Mutating an antibody Fv against a ClpS core domain protein

The target is the adaptor protein ClpS core domain-containing protein from Coscinodiscophyceae: MTLSAGPAVLDKPATKKEEKVDKEAKKESAGAKSKGWAVRLYNDPMNKREFVARCLTEVCGLNDGSAYQVMMAAHQFGRSVIGNYHLEMAELYRDQLTEHGLVVDMVPLDDE

The starting Fv, numbered sequentially along each chain, is: VH: QVQLQQSGAELVKPGASVKLSCKASGYIFTDYDMNWVRQRPEQGLEWIGWIVVVIGLIQYNEKFKGKATLTTDTSSSTAYMQLSRLTSEDSAVYFCARGGEMNRLAYWGQGTLVTVSA VL: DIVMTQSPATLSVTPGDRVSLSCRASQSIGNYLHWYQQKSHESPRLLIKYASDLLSGIPSRFSGSGSGSDFTLSINSVEPEDVGVYYCQNTISTPYTFGAGTKLELK

Structure prediction before any mutation:
């Protein structure tokens, strides 16, 4: 019921577009290439809620409301989806959020 | 094509431990979560827990904390579940299942029967 | 824990019948509800994801509806191969609980 509407959180990405992701382009994920990847946020009691929401805004470009909803869903349900992205952007956001100390991963979208 | 091949049936005595395996093929093992589900005779399905393979994060159903221990070996694309201090109540079929986004379970192993008998 | 309550426990049908299986969550789970079919001596098979999205390869006689806490799996014309147990599962939060199942059998 209160889970995020994925498309609403896919604002324009952060502007940092460097070549650091070319090594990860060699990684192949069966069945995921045409639909993209979900970047997921995990609840982590070591991080304050305001800090988590700010990271989502600054790294992933979420507006304040969406960032709060994603953070609160992770808090309430243990895990939430930040957004769905093409491979290179998903890897960038996953790496940058991890660098800030958040627990995140990415998973290929449904292969049906 | 995605396949999850589980280890063979186990017949064990009370108090023992067993380690069940689930070998994945047909996809990149670290891209997905692995889930474990128990089905006791004439009963339904019980979610045991998942492991997020790439980061090693594990979530257990509280009912199974202390009973089940989930691990993986990424070099062999294999997930493991160790069941400890077995009693007759642990006799069941145990499934592994690959989780995707929001953990719907589209791919299941064939199940491993564990029988605990004195 | 979120309790998933399925009814009826057993449903006896004749091929061609239209049937509905109920699943109720003890609190709202949005559309994070999935339906599985398990035939005798087989692993569960995912039929419907996110309450209403039919998986590829599943016959169109199956459909799902509902959101929040009340969900329904419908079979608009039962076939003999549909015999088995049907489970619903919440995936909004751990534990990802299943209902007790509805056994579909032929009269």
């Amino acid at each position: 019921m209160t889970l995020s509407a994925g498309p609403a959180v896919l604002d324009k990405p952060a502007t940092k577009k460097e070549e650091k992701v070319d090594k990860e382009a060699k990684k192949e994920s069966a069945g995921a290439k045409s639909k993209g990847w979900a970047v997921r946020l995990y609840n982590d009691p070591m991080n304050k809620r305001e800090f988590v929401a700010r990271c989502l805004t600054e790294v992933c470009g979420l507006n304040d409301g969406s960032a709060y909803q994603v953070m609160m869903a992770a808090h309430q349900f243990g895990r939430s989806v930040i957004g769905n992205y093409h491979l290179e952007m998903a890897e960038l956001y996953r790496d940058q959020l991890t660098e800030h100390g958040l627990v995140v991963d990415m998973v290929p979208l449904d292969d049906e | 094509q995605v396949q999850l091949q589980q280890s063979g049936a186990e017949l064990v005595k009370p108090g023992a431990s067993v380690k069940l395996s689930c070998k994945a093929s047909g996809y990149i093992f670290t891209d997905y979560d692995m889930n474990w589900v128990r089905q006791r005779p004439e009963q339904g399905l019980e979610w045991i827990g998942w492991i997020v393979v790439v980061i090693g994060l594990i979530q257990y159903n509280e009912k199974f904390k202390g009973k089940a221990t989930l691990t993986t070996d990424t070099s062999s694309s294999t997930a493991y579940m160790q069941l400890s201090r077995l009693t007759s109540e642990d006799s069941a079929v145990y499934f592994c299942a690959r989780g995707g986004e929001m953990n719907r379970l589209a791919y299941w192993g064939q199940g491993t029967l564990v029988t605990v008998s004195a | 824990d979120i309790v998933m309550t399925q009814s009826p426990a057993t449903l006896s049908v004749t091929p061609g019948d239209r049937v509905s299986l109920s699943c109720r969550a003890s609190q709202s789970i949005g559309n994070y509800l999935h339906w599985y079919q398990q035939k005798s001596h087989e692993s569960p098979r995912l039929l419907i994801k996110y309450a209403s999205d039919l998986l590829s390869g599943i016959p169109s006689r199956f459909s799902g509806s509902g959101s929040g806490s009340d969900f329904t799996l419908s079979i608009n014309s039962v076939e003999p191969e549909d015999v088995g147990v049907y489970y619903c599962q919440n995936t909004i939060s751990t534990p990802y609980t299943f209902g007790a199942g509805t056994k579909l059998e032929l009269k």

All structures and binding outcomes here are computer predictions, not measurements.

1. The first candidate carries heavy-chain D31N/D33N in CDR-H1. Asp31 rests against target Trp37 and Pro108, while Asp33 forms salt bridges with target Arg40 and Arg79 and lies near target Asp105. The candidate is a far poorer predicted binder than the parent sequence and cannot be placed reliably. Asparagine keeps aspartate's shape without its charge, so the lost salt bridges are a likely cause.

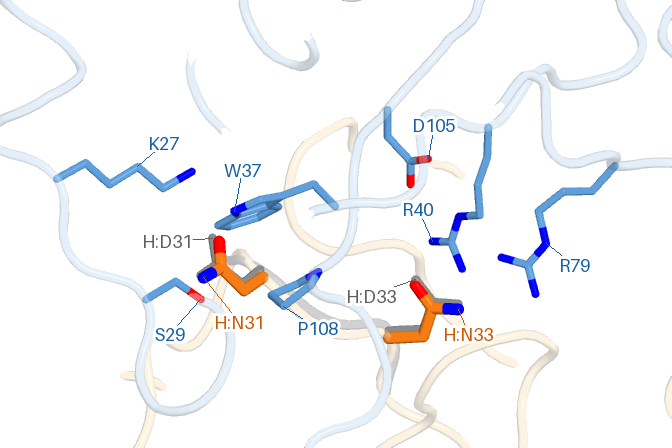
Heavy-chain D31N/D33N is overlaid on the parent pose near target Trp37, Arg40 and Arg79, with old side chains gray, new ones orange and target residues blue. Each close-up shows one of several predicted models, with close polar atoms joined by dashes; the description keeps to bonds found in a majority of the models.

2. Heavy-chain D31R/D33L changes the same aspartates, and light-chain L55Y replaces a leucine that grazes target Glu112. This combination underperforms badly in silico, with no dependable binding position. Leucine cannot pair with the target arginines, and heavy-chain Arg31 may add unwelcome positive charge.

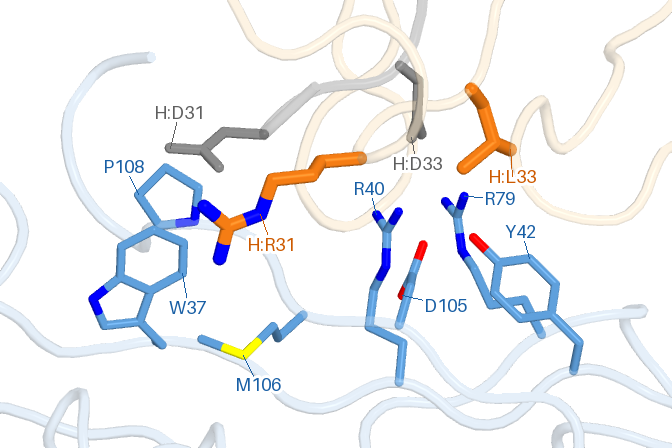
Heavy-chain D31R/D33L is shown with target Trp37, Arg40, Arg79 and Pro108.

3. Light-chain Y32N/S93E alters a tyrosine with no lasting target contact and a serine touching target Phe77. Predicted binding is about level, and the parent sequence stays. The pose shifts, but Glu93 still meets Phe77 and Asn32 remains free, suggesting that both sites are tolerant.

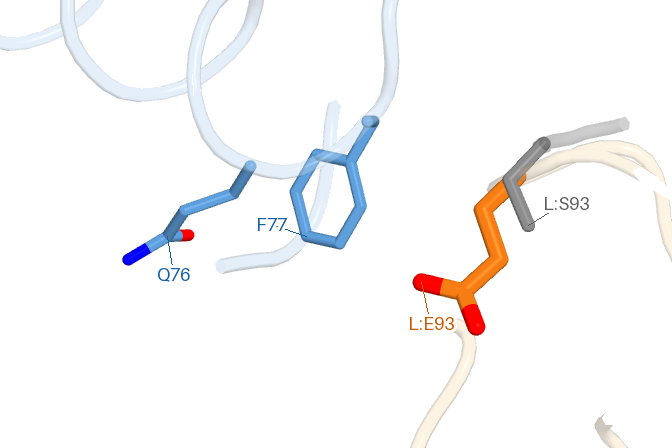
Light-chain S93E is shown beside target Gln76 and Phe77.

4. Heavy-chain G100F is paired with light-chain K49N. Gly100, in CDR-H3, brushes target Arg40 and Val107, and framework Lys49 makes a salt bridge with target Glu112. The pair is expected to hurt greatly, and the complex becomes uncertain. A ring may not fit where glycine sat, and asparagine gives up the charge pairing; either could be responsible.

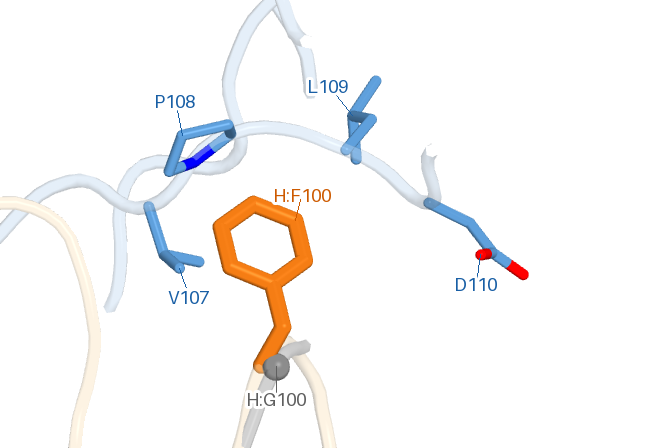
Heavy-chain G100F is overlaid on the parent pose near target Val107 through Asp110.

5. In heavy-chain Y32D/R104I, the outgoing tyrosine lies against target Val107 and Pro108, and the arginine just reaches target Asp110. The result is a much poorer predicted binder without a convincing pose. Both mutations make the antibody more negative, which probably suits the target's acidic tail, Asp110 to Glu112, badly.

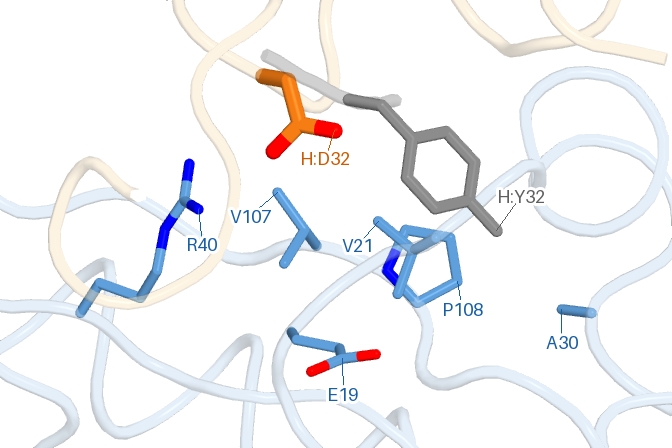
Heavy-chain Y32D is shown with target Arg40, Val107 and Pro108.

6. Heavy-chain D31Y/V54Y replaces the aspartate next to target Trp37 and Pro108 and a CDR-H2 valine that skims target Asp105. The candidate outperforms in silico and becomes the parent sequence. Tyr31 keeps both neighbors, Tyr54 spans target Arg94 and Asp105, and a pose shift brings light-chain Leu55 against target Glu112. The rings probably bury more surface, though their separate shares are unknown.

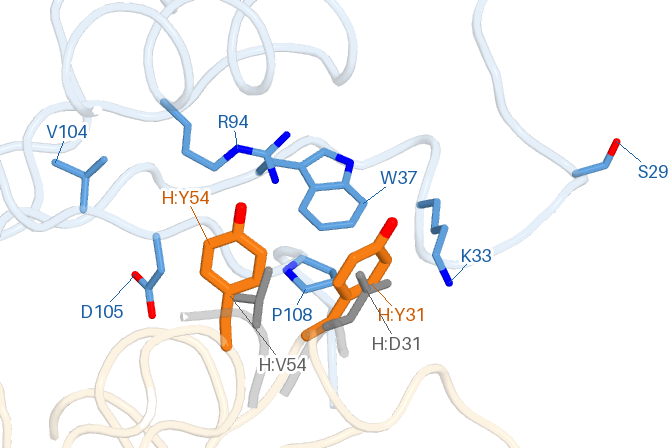
Heavy-chain D31Y/V54Y is shown with target Trp37, Arg94, Asp105 and Pro108.

7. Next comes light-chain Y32K/T94S/Y96Q. Of the old residues, only Tyr96 engages the target steadily, through a hydrogen bond to Arg79. Predicted binding is essentially unchanged, and the mutations are not kept. Ser94 grazes target Phe77, Gln96 loses the bond, and heavy-chain Met102 leaves target Val81 as the pose moves. The Tyr96 bond therefore seems dispensable.

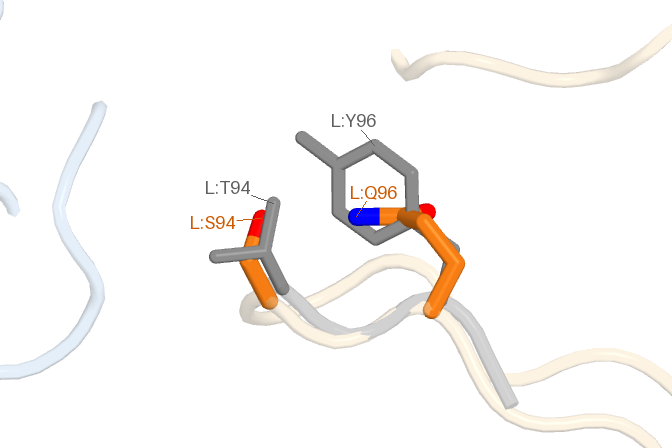
Light-chain T94S/Y96Q is shown with the old binder overlaid on the new pose and no target residue near enough to draw.

8. Heavy-chain Y32R/E101V joins light-chain S93I. Tyr32 touches target Val107 and Pro108, Glu101 touches target Leu109 and bonds through its backbone to target Arg40, and Ser93 meets target Phe77. This is a better predicted binder, and all three mutations enter the parent sequence. In the shifted pose, Arg32 forms a salt bridge with target Asp110 and hydrogen bonds to the backbone of target Pro108 and Leu109. Val101 keeps the Arg40 bond and nestles among target Ala38, Val107, Leu109 and Asp110, while Ile93 stays on Phe77. Better charge matching with the tail and added nonpolar contact plausibly both contribute.

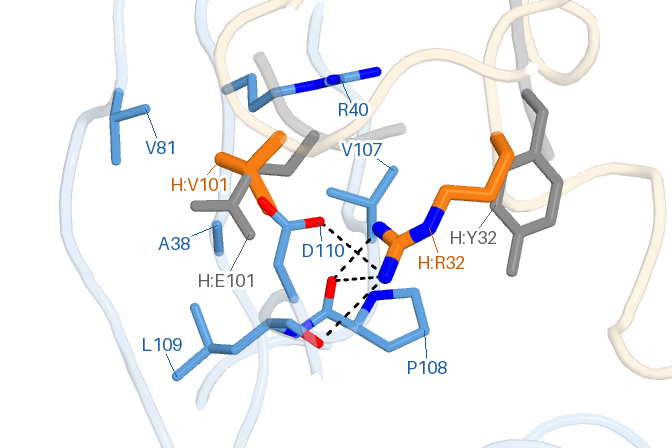
Heavy-chain Y32R/E101V is shown with target Ala38, Arg40 and Val107 through Asp110.

9. Heavy-chain D33Q/L57R replaces the partner of target Arg40 and Arg79 and a leucine lying on target Tyr42. It is expected to hurt severely, and no trustworthy complex emerges. Losing a negative charge while adding a positive one probably works against this arginine-bearing surface.

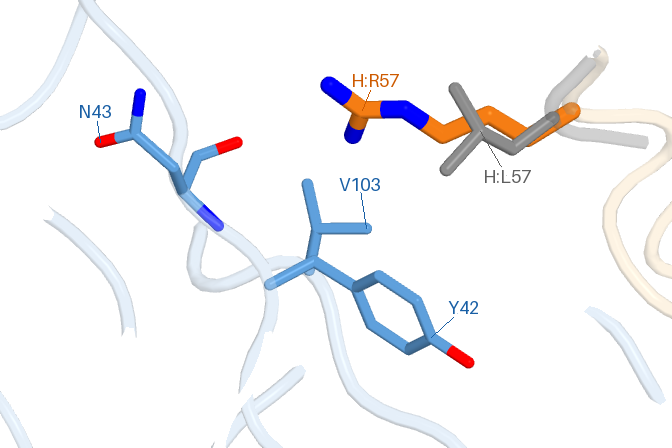
Heavy-chain L57R is overlaid on the parent pose near target Tyr42, Asn43 and Val103.

10. Heavy-chain L57F/V101S changes that leucine and the valine set among target Ala38, Val107, Leu109 and Asp110. In silico, it falls far below the parent sequence. Phe57 still meets target Tyr42, and Ser101 hydrogen bonds to target Arg40 and Asp110, but the valine's packing disappears and the pose moves. Polar bonds apparently cannot replace that packing, although Phe57 may share the blame.

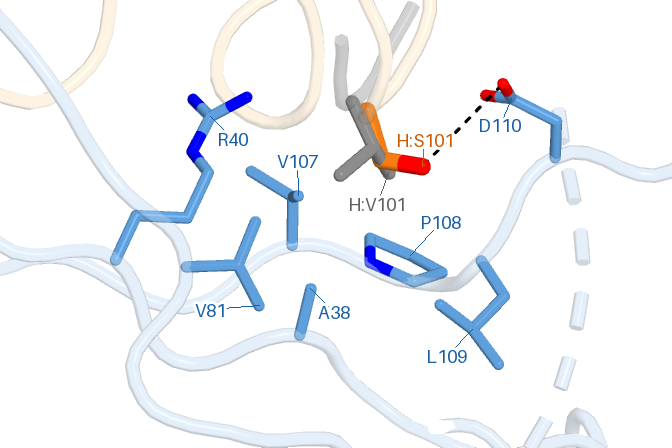
Heavy-chain V101S is shown with target Ala38, Arg40, Val107 and Asp110.

11. Heavy-chain Y31T/D33Y/M102N alters the residues facing target Trp37, the target arginine pair and target Val81, respectively. Predicted binding drops steeply, leaving the pose unresolved. The salt bridges can no longer form, and smaller polar residues presumably cover the two nonpolar sites less well.

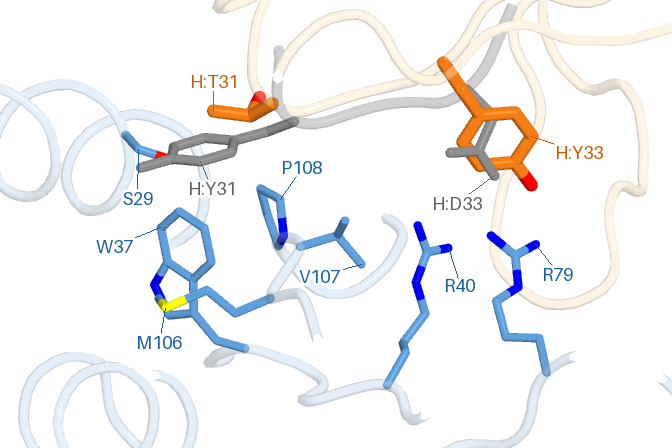
Heavy-chain Y31T/D33Y is overlaid on the parent pose near target Trp37, Arg40 and Arg79.

12. Heavy-chain W50E/I55Y/R104M replaces a tryptophan now against target Arg79, an isoleucine on target Tyr42, and an arginine paired with target Asp110 and Glu112. The candidate underperforms in silico. Glu50 gains a salt bridge to Arg79, Tyr55 moves to target Val103 and Val104, and Met104 touches Glu112. Heavy-chain Arg32 also loses its Asp110 salt bridge as the pose shifts. With gains and losses so mixed, the contacts give no clear explanation.

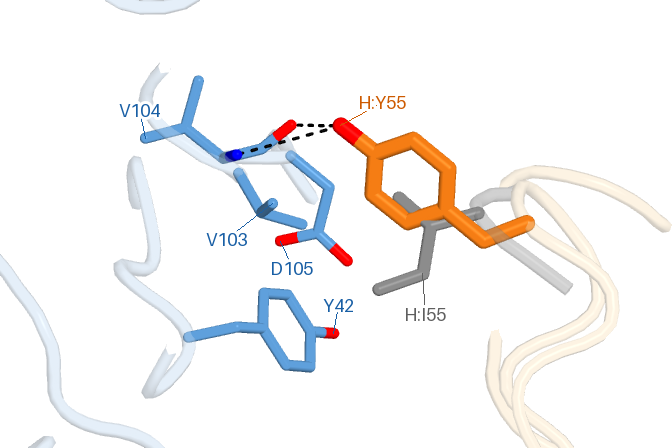
Heavy-chain I55Y is shown with target Tyr42, Val103 and Val104.

13. Heavy-chain V52L/R104F is combined with light-chain S56G. Val52 touches target Tyr42, Arg104 pairs with the acidic tail, and Ser56 has slight contact with target Glu112. The changes yield a far poorer predicted binder. Leu52 trades Tyr42 for target Asp105, Phe104 touches target Asp110 without a salt bridge, and Gly56 loses contact. Heavy-chain Trp50 also leaves target Arg79, so the longer leucine may be displacing CDR-H2.

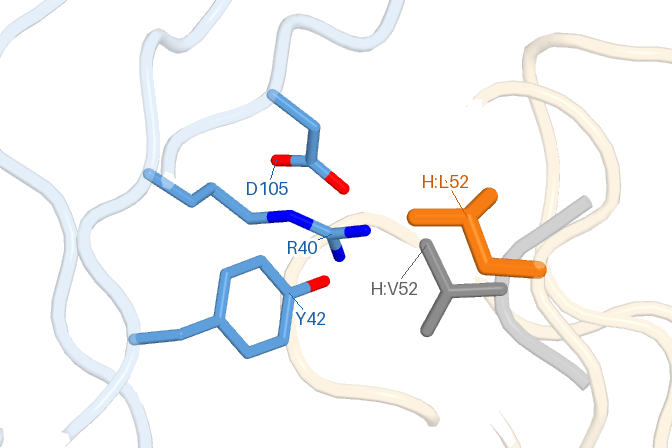
Heavy-chain V52L is shown near target Arg40, Tyr42 and Asp105, with the old binder overlaid on the new pose.

14. Heavy-chain Y54P/V101K replaces the tyrosine that hydrogen bonds to target Arg94 and the valine contacting target Ala38 and Val107. It underperforms by a wide margin in silico. Pro54 keeps only target Asp105, Lys101 reaches target Leu109 but loses Ala38 and Val107, and heavy-chain Leu57 slips off target Tyr42. Like serine, lysine seems a poor substitute for a compact hydrophobe, though the proline may also distort CDR-H2.

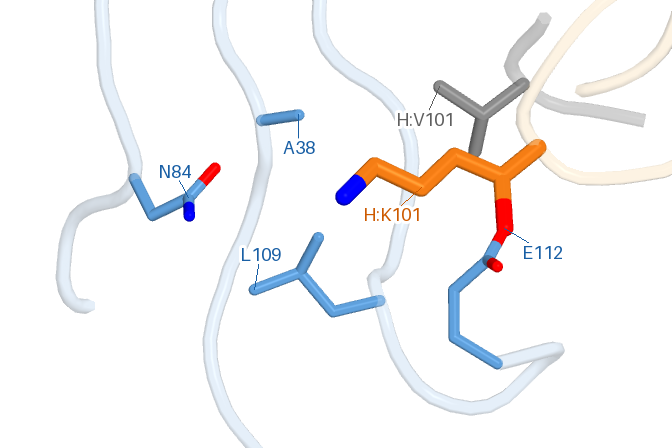
Heavy-chain V101K is shown near target Ala38, Leu109 and Glu112, with the old binder overlaid on the new pose.

15. Heavy-chain R104P alone replaces the CDR-H3 arginine that forms salt bridges with target Asp110 and Glu112. It is a far better predicted binder and becomes the parent sequence. Pro104 rests against Glu112, while heavy-chain Arg32 exchanges its salt bridge and its bond to target Leu109 for hydrogen bonds to the backbone of target Asp110 and Asp111. Proline may stiffen the loop in a shape that suits the tail. Isoleucine, methionine and phenylalanine brought no such gain here, but each came with other mutations.

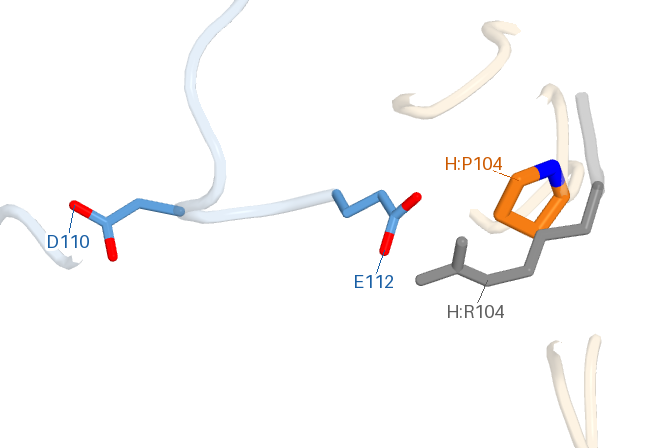
Heavy-chain R104P is shown with target Asp110 and Glu112.

16. Heavy-chain D33N/L57T accompanies light-chain Y96W. Asp33 still pairs with target Arg40 and Arg79, Leu57 covers target Tyr42, and Tyr96 now only grazes Arg79. The set is expected to hurt heavily, and its placement is unreliable. Even the improved parent sequence appears to need the charge on Asp33, although the other mutations could contribute.

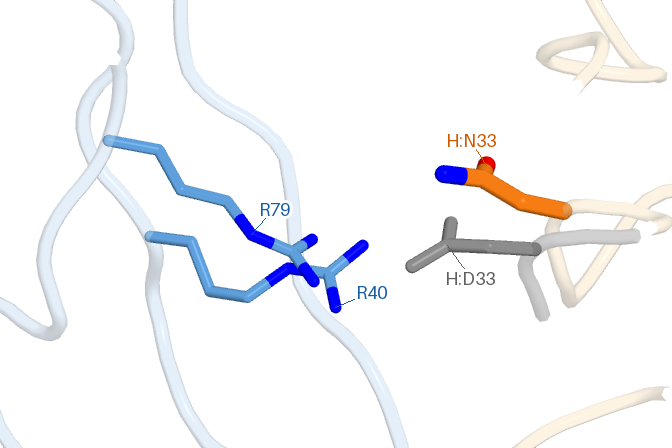
Heavy-chain D33N is overlaid on the parent pose beside target Arg40 and Arg79.

17. Heavy-chain D33K/I55V reverses the charge facing those arginines and shortens an isoleucine touching target Tyr42 and Val103. The candidate fares far worse in silico and finds no credible pose. Repulsion between lysine and the arginines is a likelier cause than one missing methyl group.

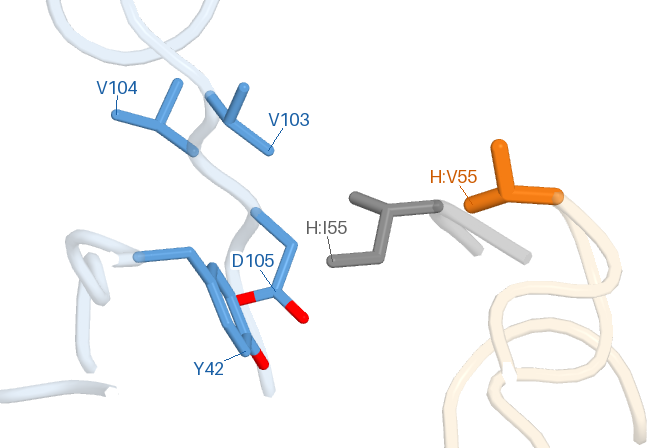
Heavy-chain I55V is overlaid on the parent pose near target Tyr42 and Val103.

18. Heavy-chain R32Y restores the original tyrosine in place of an arginine that touches target Pro108 and hydrogen bonds to the backbone of target Pro108, Asp110 and Asp111. The reversion is a poorer predicted binder, so arginine stays. Tyr32 contacts target Val107 and Pro108 and bonds to Asp110, but the backbone bonds vanish, as do those from heavy-chain Arg98 to target Asp111 and Glu112. This single mutation suggests that Arg32 helps hold the tail in place.

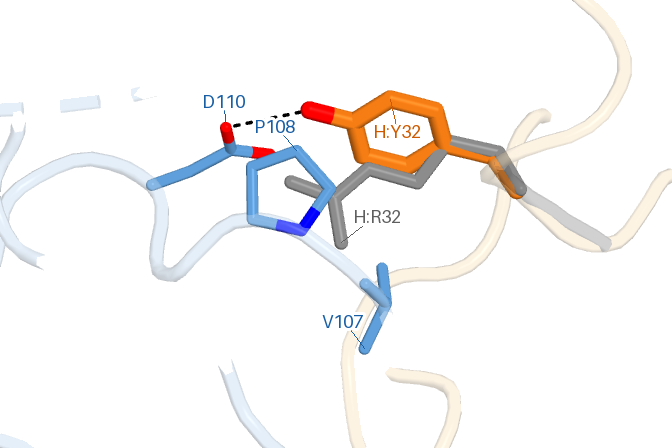
Heavy-chain R32Y is shown near target Val107, Pro108 and Asp110, with the old binder overlaid on the new pose.

The best design is candidate 15, carrying heavy-chain D31Y/Y32R/V54Y/E101V/R104P and light-chain S93I. It is a far better predicted binder than the starting Fv, with a confidently modelled interface.

Its sequence is: VH: QVQLQQSGAELVKPGASVKLSCKASGYIFTYRDMNWVRQRPEQGLEWIGWIVVYIGLIQYNEKFKGKATLTTDTSSSTAYMQLSRLTSEDSAVYFCARGGVMNPLAYWGQGTLVTVSA VL: DIVMTQSPATLSVTPGDRVSLSCRASQSIGNYLHWYQQKSHESPRLLIKYASDLLSGIPSRFSGSGSGSDFTLSINSVEPEDVGVYYCQNTIITPYTFGAGTKLELK

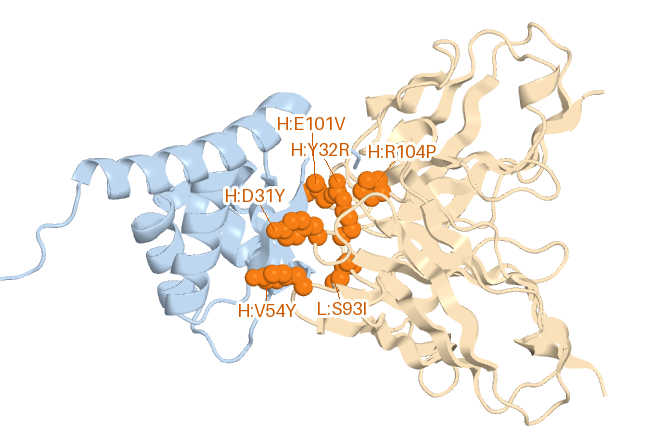
The final complex shows the target in pale blue, the binder in pale orange and side chains that differ from the start as orange spheres.

Against this target, the predictions favor an aspartate at heavy-chain 33, facing target Arg40 and Arg79. Every candidate lacking it loses a reliable pose, although it is never mutated alone. Along the target's acidic tail they favor heavy-chain Arg32, which bonds to the backbone, and a proline at heavy-chain 104, the two choices supported by single mutations. Heavy-chain Arg98 and light-chain Lys49 and Tyr50 also hold this tail.

The remaining preferences come from grouped mutations and are less certain. They are a compact hydrophobe at heavy-chain 101 against target Ala38 and Val107, tyrosines at heavy-chain 31 and 54 over target Trp37 and Arg94, and aliphatic residues at heavy-chain 52, 55 and 57 around target Tyr42. Light-chain positions 32, 93, 94 and 96 appear more forgiving. The predictions argue against neutral or positive residues at heavy-chain 33, acid at 32, bulk at 100 and polar side chains at 101. They also caution against judging by salt bridges alone, since the largest predicted gain comes from a mutation that gives some up.